Target, a protein adenylyltransferase from Methanocorpusculum sp. (possibly a single domain of it): MRDHVLSLLAEHIQEIRTRFGIDTLQLFGSVSRGEDTPLSDIDLLYTFQPGALSLEHVAGLEDYLEDLFERRVDLVSRKWINPYFRDTVLREAISV

Starting binder, a nanobody: EVQLVESGGGLVQAGGSLRLSCVASGISARIYNMAWYRQPPGNERDWVATILGSRTGYADSVKGRFTVSRDNAKNTLYLQMNSLEPEDTATYYCWDSRRGIWGQGTLVTVSS

In silico complex, binder last:
């Protein structure tokens, strides 16, 4: 699953940046570790371009990605990730 | 805009239980990456519990007594608090780490 997810994200990354104001996007979680199951969510860590933060951009990106992958996508802000999980998430994160 | 509204706080005797709710409202309200914090009287806000994707995490002081959960159909985050102690007295806040938004808080008072 990991290579497929990364390939699709790479194919769409320019649209994602332009349409939703995304600066960076990274894969983490069970998919990034190769521990995913057919029911696993896709966990993504993101940042916005300066001035691009909006609820419409977050909602739009979620809908776009869930349609693209046909499964749940959990978006996590790199700026506001809970400190308890920060080191673990960043260690496993793979840049798109 | 999106708001987070906590409820379920109140006065309870030590050993008792309460269930807190945090309802997310507004455009694109989703309960995926959320946390509970608490602020004891005269103290700073402390982390209590987090849902992050499929993961949950708890502060040591509440592990085994508190359970965080969610109901996506209702856009609601829950905190089940069992075996309450006077040290659990605080204002409890929900936090949306995806958008950086705090709720207004709900007061929990645990009497001895």
């Amino acid at each position: 699953m990991r290579d497929h997810v990364l390939s699709l994200l790479a194919e769409h990354i320019q649209e994602i940046r332009t349409r939703f104001g995304i600066d960076t996007l990274q894969l983490f979680g069970s998919v990034s570790r190769g521990e995913d199951t057919p029911l696993s969510d896709i966990d993504l860590l993101y940042t916005f371009q300066p001035g691009a933060l909006s609820l419409e951009h977050v909602a739009g990106l979620e809908d776009y990605l869930e349609d693209l992958f046909e499964r749940r996508v959990d978006l996590v802000s790199r700026k506001w990730i809970n400190p308890y999980f920060r080191d673990t998430v960043l260690r496993e994160a793979i840049s798109v | 805009e999106v708001q987070l509204v906590e409820s379920g706080g109140g006065l309870v005797q030590a050993g008792g239980s309460l269930r807190l709710s945090c309802v997310a409202s507004g455009i694109s309200a989703r309960i995926y990456n959320m946390a509970w914090y608490r602020q004891p009287p005269g103290n700073e806000r402390d982390w209590v519990a987090t849902i992050l994707g499929s993961r949950t995490g708890y502060a040591d002081s509440v592990k085994g007594r508190f359970t965080v959960s969610r109901d996506n159909a209702k856009n609601t985050l829950y905190l089940q608090m069992n075996s309450l102690e006077p040290e659990d007295t605080a204002t409890y806040y929900c936090w949306d780490s995806r958008r950086g938004i705090w709720g207004q808080g709900t007061l929990v008072t645990v009497s001895s």

The site spans strand residues Asp43, Tyr46 and Val73 to Ser77, helices bearing Leu55, Glu62, Glu66, Tyr84, Phe85 and Glu92, and loop residues including Phe28, Trp80 and Asn82. Numbering runs sequentially along each chain, without an antibody scheme.

Nothing here has been made or tested; all structures and binding effects are predictions. Each step alters the baseline, the best design so far. This is initially the starting nanobody, which has no reliable pose on the target.

## Step 1

Q: Is any binding benefit predicted from p.Gly53Ile, p.Arg99Ser and p.Gly100Asn?

A: None; the set is a liability. These CDR2 and CDR3 changes leave the pose uncertain, so contacts cannot explain the decline.

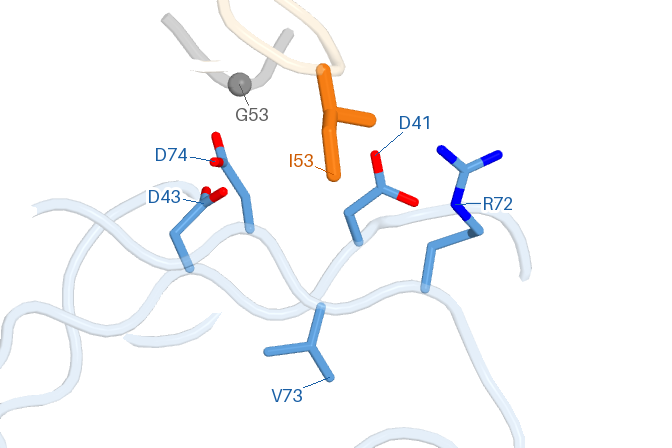
Binder p.Gly53Ile near target Asp43 and Asp74, with the old side chain gray, the new one orange and target residues blue. Each close-up shows one of several predicted models, with close polar atoms joined by dashes; some don't hold up in repeat predictions, and the text doesn't count them.

## Step 2

Q: Do p.Gly57Leu and p.Arg98Ile improve on the baseline?

A: No, predicted binding falls. Extra hydrophobic surface in CDR2 and CDR3 still yields no dependable pose.

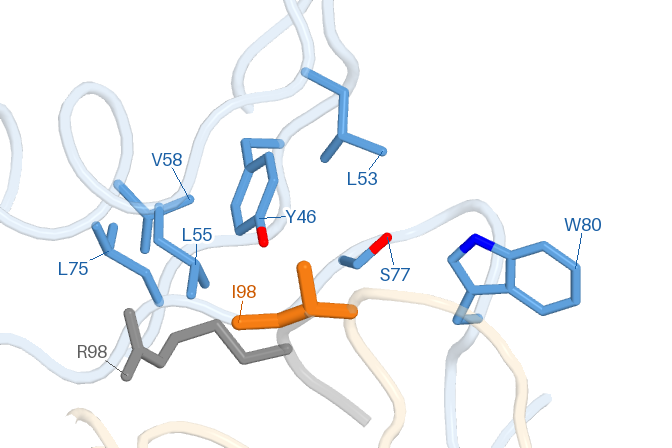
Binder p.Arg98Ile near target Tyr46, Leu55 and Trp80.

## Step 3

Q: Up, down or flat: predicted binding after p.Ser28Arg, p.Ile31Phe and p.Ser54Val?

A: Down. With larger side chains in CDR1 and CDR2, the placement remains unresolved, and the starting design stays the baseline.

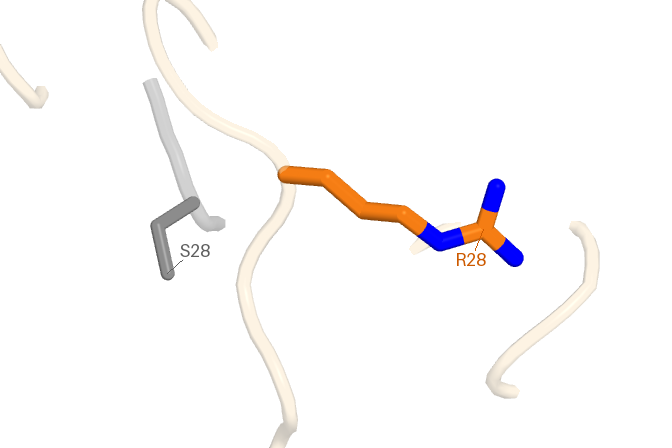
Binder p.Ser28Arg, with the old binder laid onto the new pose and no target residue close enough to draw.

## Step 4

Q: Would p.Ser28Phe, p.Tyr32Ser and p.Gly100Glu give a better binder?

A: Yes, a better one is predicted, and all three carry forward. A defined pose appears. In CDR1, Phe28 rests against target Leu55, Glu56 and Ala59, while Ser32 hydrogen-bonds to the backbone of target Leu75. In CDR3, Glu100 contacts and hydrogen-bonds to target Trp80. An aromatic ring plausibly suits that partly hydrophobic helix face, but no substitution can be credited individually.

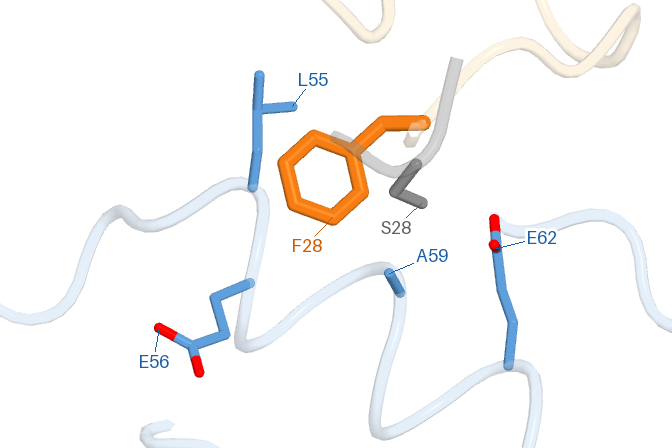
Binder p.Ser28Phe near target Leu55, Glu56 and Ala59.

## Step 5

Q: Might the variant with p.Arg30Tyr and p.Gly57Met be expected to bind more poorly?

A: Yes, much more poorly, and the pose becomes unreliable. CDR1 Arg30 forms salt bridges with target Glu62 and Glu66, which neutral tyrosine cannot replace. Binder Gly57 only grazes target Tyr84 and Phe85, though methionine there could also contribute to the loss.

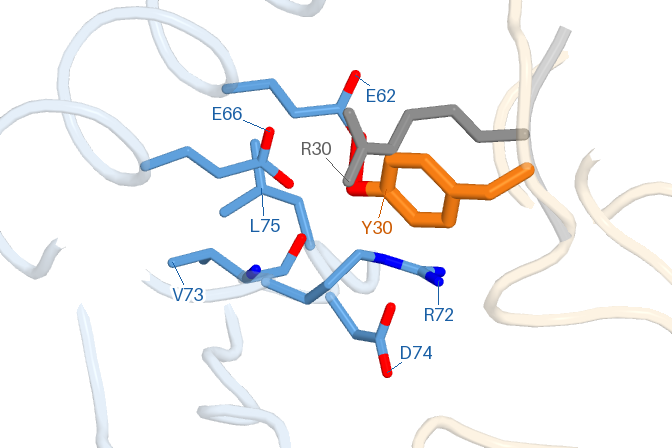
Binder p.Arg30Tyr near target Glu62, Glu66 and Arg72.

## Step 6

Q: Briefly, what is the expected effect of p.Asn33Leu, p.Leu52Phe and p.Glu100Asp?

A: They are expected to diminish binding, and no clear pose survives. In the baseline, binder Asn33 touches target Val76, Leu52 nestles among target Phe28, Val76 and Phe85, and Glu100 reaches target Trp80. Phenylalanine may be too bulky or aspartate too short, but the effects are inseparable.

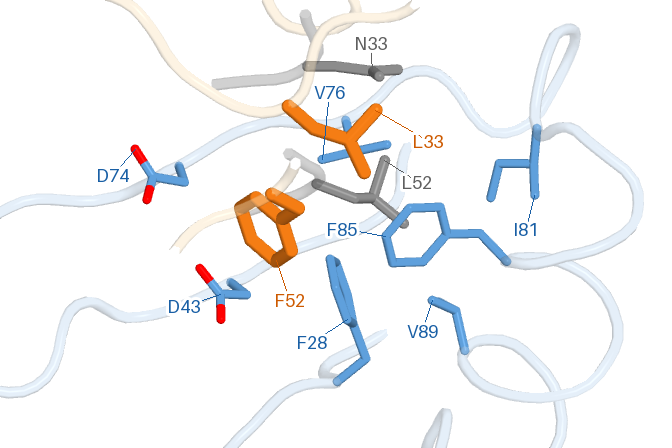
Binder p.Leu52Phe and p.Asn33Leu near target Phe28, Val76 and Phe85.

## Step 7

Q: Does p.Glu100Leu bring any binding benefit?

A: Yes, a predicted benefit, and it joins the baseline. Leucine gives up the hydrogen bond to target Trp80 but still lies against it, suggesting that the indole prefers a nonpolar neighbour. Binder Arg98 also gains contact with target Leu55, while a few contacts lapse, including that of binder Ser97 with target Trp80.

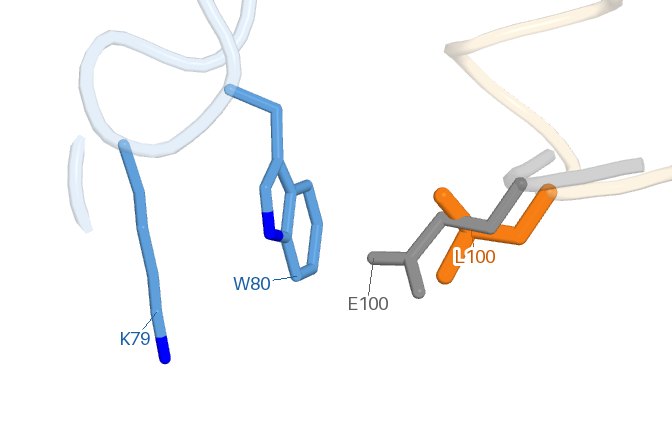
Binder p.Glu100Leu near target Lys79 and Trp80.

## Step 8

Q: Is the variant with p.Gly53His and p.Arg55Leu an improvement?

A: No, it is a large predicted setback, with no trustworthy pose. In CDR2, Gly53 brushes target Asp43, Asp74 and Val76, while Arg55 lies against target Val89 and pairs with target Glu92 despite nearby Arg33. Losing that salt bridge may be costly, or histidine may fit poorly.

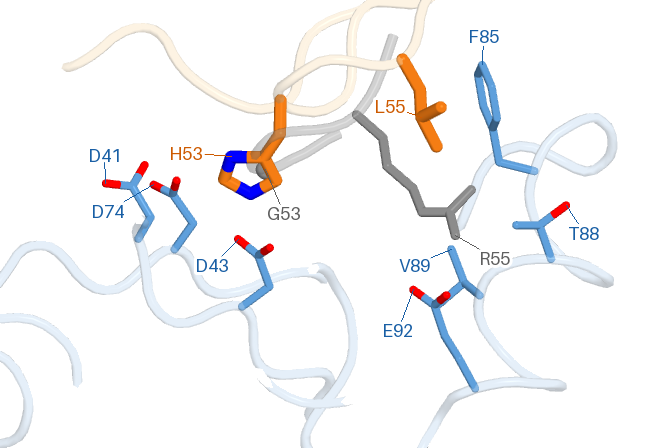
Binder p.Arg55Leu and p.Gly53His near target Asp43, Val89 and Glu92.

## Step 9

Q: Does predicted binding rise, fall or hold after p.Phe28Leu, p.Arg30Lys and p.Gly53Asp?

A: It falls sharply, although a pose remains. Binder Leu28 touches target Val58 and Ala59 but misses Leu55 and Glu56. Lys30 keeps the salt bridges to target Glu62 and Glu66 and adds one to Asp74, while the binder's Arg70 loses its own to that residue. Binder Asp53 presses against target Asp43, making charge repulsion a plausible, though not isolated, cause.

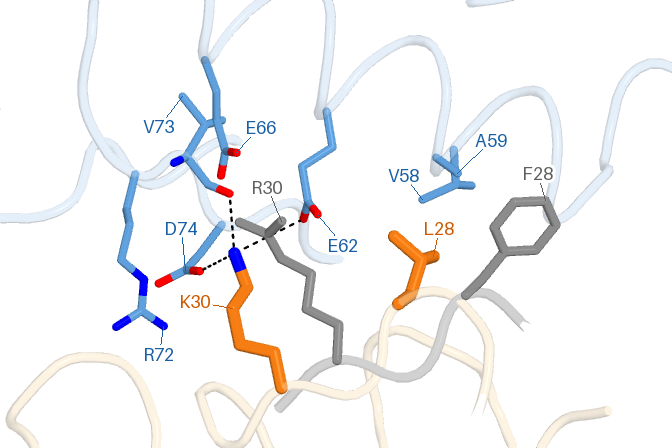
Binder p.Arg30Lys and p.Phe28Leu near target Val58, Glu62 and Glu66.

## Step 10

Q: Would choosing p.Gly53Leu and p.Thr56Leu yield a better binder?

A: Yes, according to the prediction, and both are kept. Where glycine hardly reaches, binder Leu53 fits against target Phe28, Asp43, Asp74 and Val76, apparently filling space without adding charge. Binder Leu56, like the threonine, only skims target Phe85, and now Tyr84 too. Binder Arg30 gains a salt bridge to target Asp74. The contacts point toward Leu53, but neither substitution is tried alone.

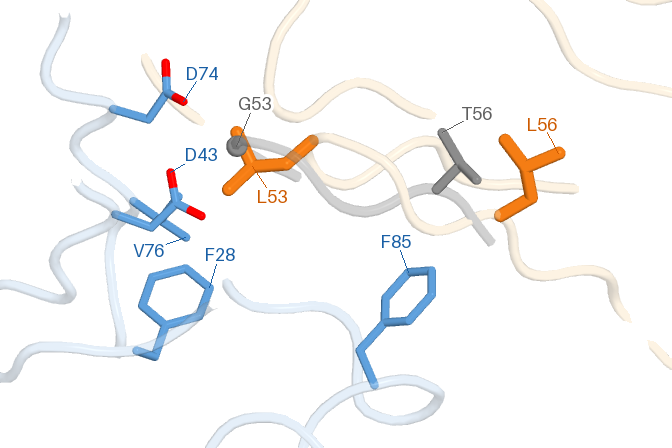
Binder p.Gly53Leu and p.Thr56Leu near target Phe28, Asp43, Val76 and Phe85.

## Step 11

Q: Should p.Thr50Leu be expected to weaken binding?

A: Yes, far poorer binding is expected, and the pose is no longer secure. CDR2 Thr50 hydrogen-bonds to target Asn82 and touches Phe85. Leucine is larger and lacks the hydroxyl, either of which may matter in this background.

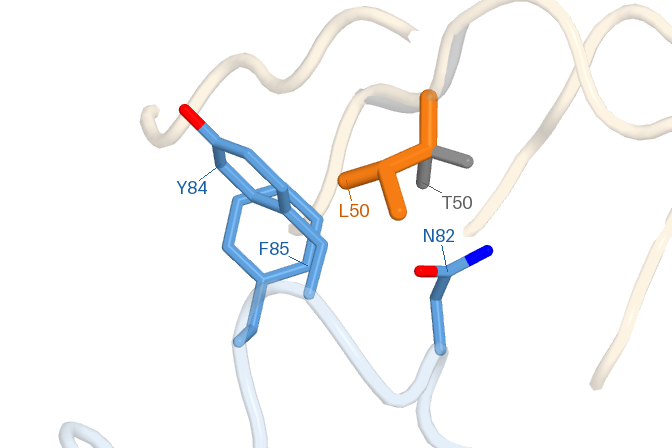
Binder p.Thr50Leu, laid onto the earlier pose, near target Asn82, Tyr84 and Phe85.

## Step 12

Q: In short, how should p.Ser32Leu affect binding?

A: It is expected to have essentially no effect, so the baseline stands. By now binder Ser32 has no consistent target partner. Leucine reaches target Asp74, but gains and losses seem to cancel: binder Ile27 meets target Leu55, while binder Leu52 leaves target Ile81.

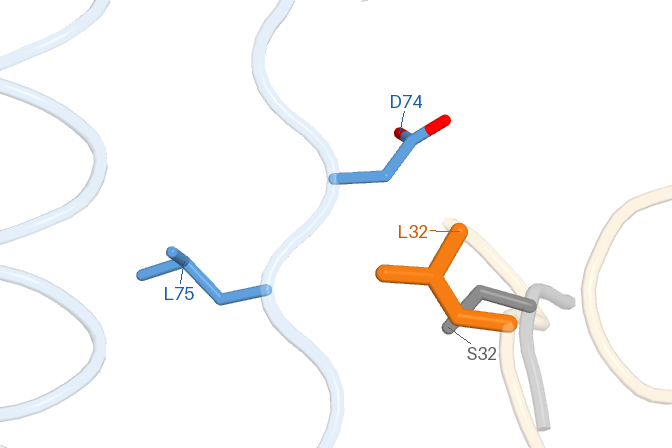
Binder p.Ser32Leu near target Asp74 and Leu75.

## Step 13

Q: Is there any predicted gain from p.Leu53Ile, p.Leu56Met and p.Gly57Ser?

A: None; they are a serious liability and leave the pose undefined. Binder Leu56 and Gly57 merely skirt target Tyr84 and Phe85, whereas Leu53 is well seated by target Phe28 and Val76. Isoleucine branches nearer the backbone and may not fit there, though any of the three could be responsible.

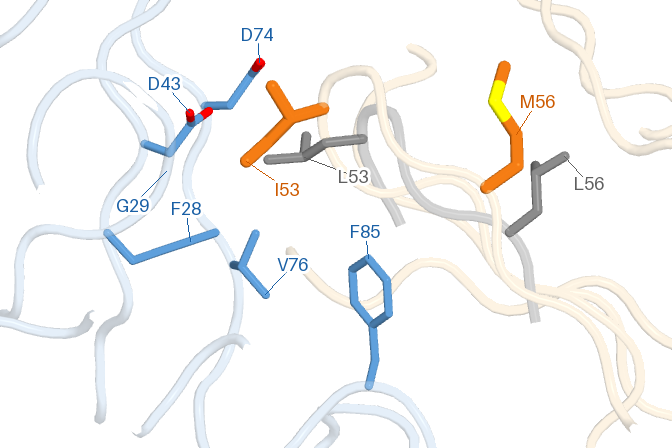
Binder p.Leu53Ile and p.Leu56Met near target Phe28, Val76 and Phe85.

## Step 14

Q: Does the variant with p.Leu52Lys and p.Arg99Trp outdo the baseline?

A: No, it is predicted to be far worse and has no convincing pose. Binder Leu52 sits among target Val76, Ile81 and Phe85, where burying lysine's charge would probably be costly. Tryptophan may also disturb the contact that binder Arg99 makes with target Leu55.

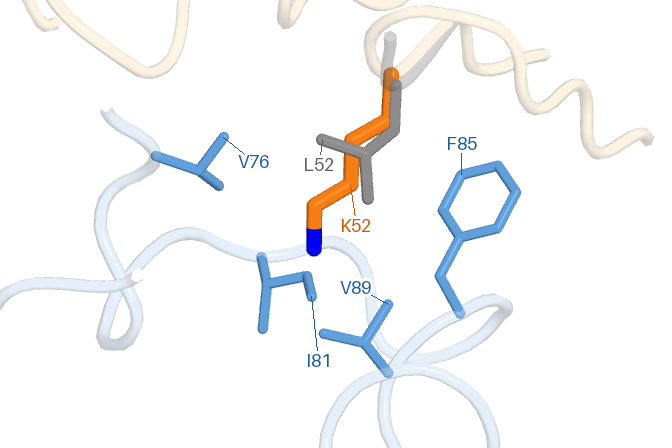
Binder p.Leu52Lys, laid onto the earlier pose, near target Val76, Ile81 and Phe85.

## Step 15

Q: Up, down or flat: modelled binding after p.Ser97Thr and p.Arg99Glu?

A: Far down. In CDR3, Thr97 stays marginal to target Trp80, like the serine. Glu99 retains contact with target Leu55, hydrogen-bonds to its backbone and also touches target Leu53. The binder's own Leu53 loses target Val76, but the contacts do not readily explain so large a drop.

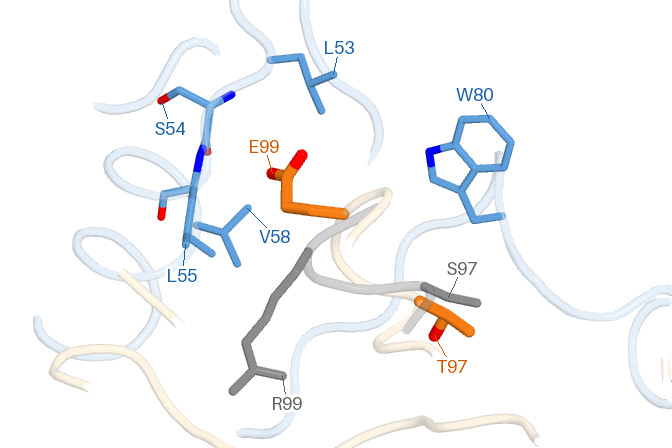
Binder p.Arg99Glu and p.Ser97Thr near target Leu53, Leu55 and Trp80.

## Step 16

Q: Would p.Thr50Arg make a better binder than the baseline?

A: No, a much worse one is predicted, with an uncertain pose. A long, charged side chain replaces the compact threonine beside target Asn82 and Phe85, and this partly aromatic patch probably accommodates it poorly.

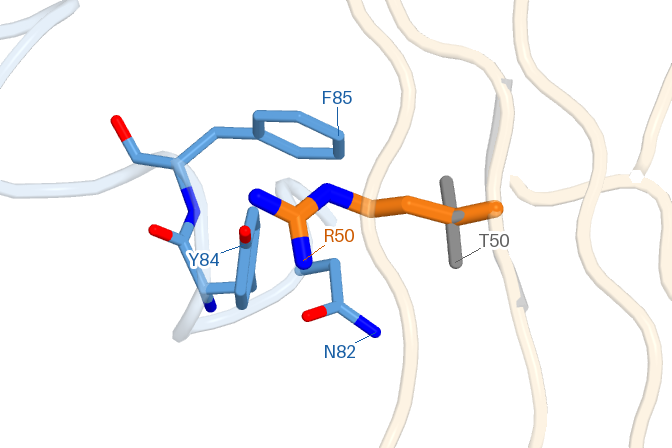
Binder p.Thr50Arg, laid onto the earlier pose, near target Asn82, Tyr84 and Phe85.

## Step 17

Q: Might p.Gly57Leu with p.Ser97Asn be expected to reduce binding?

A: Yes, a steep reduction is expected, and the placement becomes doubtful. Binder Gly57 lightly touches target Tyr84 and Phe85, as Ser97 does target Trp80. Such slight contacts explain little, although these positions may lack room for larger residues.

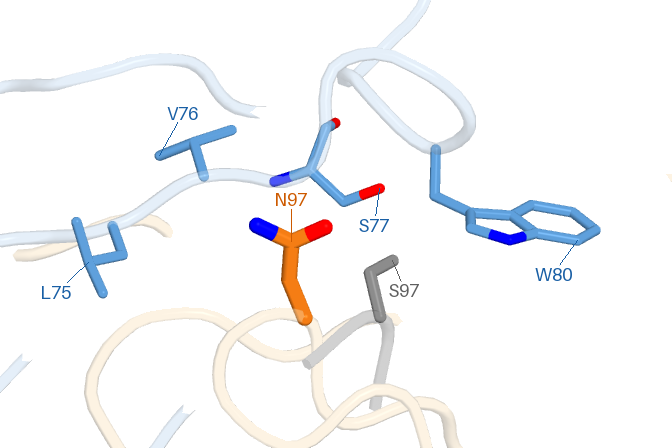
Binder p.Ser97Asn near target Ser77 and Trp80.

## Step 18

Q: What effect on binding is expected from p.Thr50Leu and p.Arg98Glu?

A: They are expected to enhance it, and both enter the baseline. Binder Leu50 trades the hydrogen bond to target Asn82 for packing against Asn82, Tyr84 and Phe85. Binder position 98 gives up its salt bridge with target Glu62; as glutamate, it hydrogen-bonds to target Tyr46 and the Ser77 backbone and lies against Val76. Binder Asn33 also gains a hydrogen bond to the backbone of target Trp80.

Leu50 alone is strongly unfavorable in step 11, so its acceptance depends on Glu98, perhaps through a shift in how the nanobody sits. Glu98 is never tried alone.

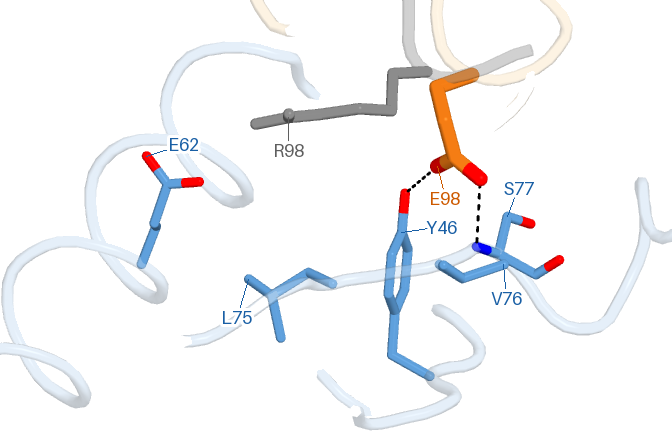
Binder p.Arg98Glu near target Tyr46, Glu62, Val76 and Ser77.

## Step 19

Q: Is any benefit predicted from p.Ser32Leu on this baseline?

A: None; it is a major liability, and no reliable pose remains. Binder Ser32 only grazes target Leu75. Since the same substitution is neutral in step 12, the rearranged interface may leave less room here.

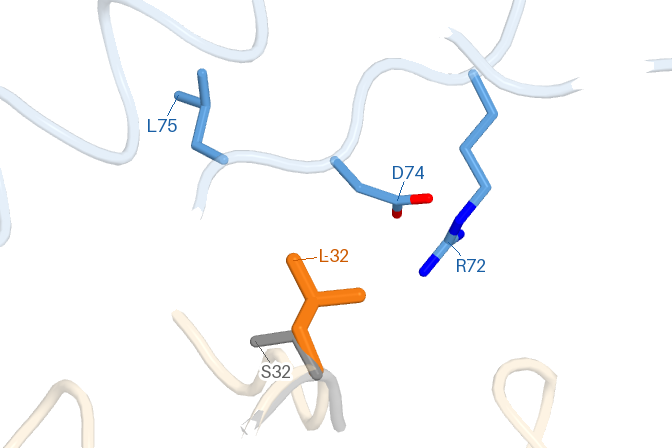
Binder p.Ser32Leu, laid onto the earlier pose, near target Arg72, Asp74 and Leu75.

## What the target wants

The best design, from step 18: EVQLVESGGGLVQAGGSLRLSCVASGIFARISNMAWYRQPPGNERDWVALILLSRLGYADSVKGRFTVSRDNAKNTLYLQMNSLEPEDTATYYCWDSERLIWGQGTLVTVSS

It carries p.Ser28Phe, p.Tyr32Ser, p.Thr50Leu, p.Gly53Leu, p.Thr56Leu, p.Arg98Glu and p.Gly100Leu. Its modelled interface is confident, and its predicted binding is far better than the starting design's.

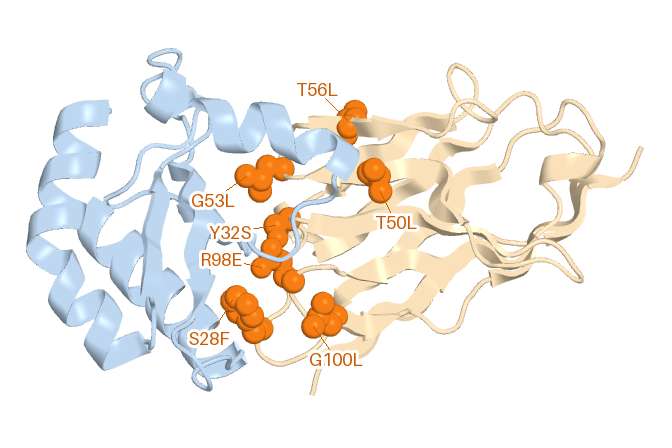
The final complex, with the target pale blue, the binder pale orange and side chains that differ from the start as orange spheres.

The predictions favor a hydrophobic CDR2 centre, with Leu50, Leu52 and Leu53 covering target Phe28, Val76, Tyr84 and Phe85. Nonpolar contacts flank it: binder Leu100 on target Trp80, framework Trp47 on target Tyr84, and binder Phe28, now on target Val58 and Glu62.

They also favor positive side chains facing the target's acids, with binder Arg30 meeting Glu62, Glu66 and Asp74, and binder Arg55 meeting Glu92. Binder Glu98 supplies hydrogen bonds to target Tyr46 and Ser77 and is best kept together with Leu50.

The predictions disfavor arginine at binder position 50 and, in the final setting, leucine at 32. Evidence from combined substitutions also cautions against charge at binder positions 52 and 53, removing the positive charge at 30 or 55, enlarging Gly57 or Ser97, and replacing Arg99.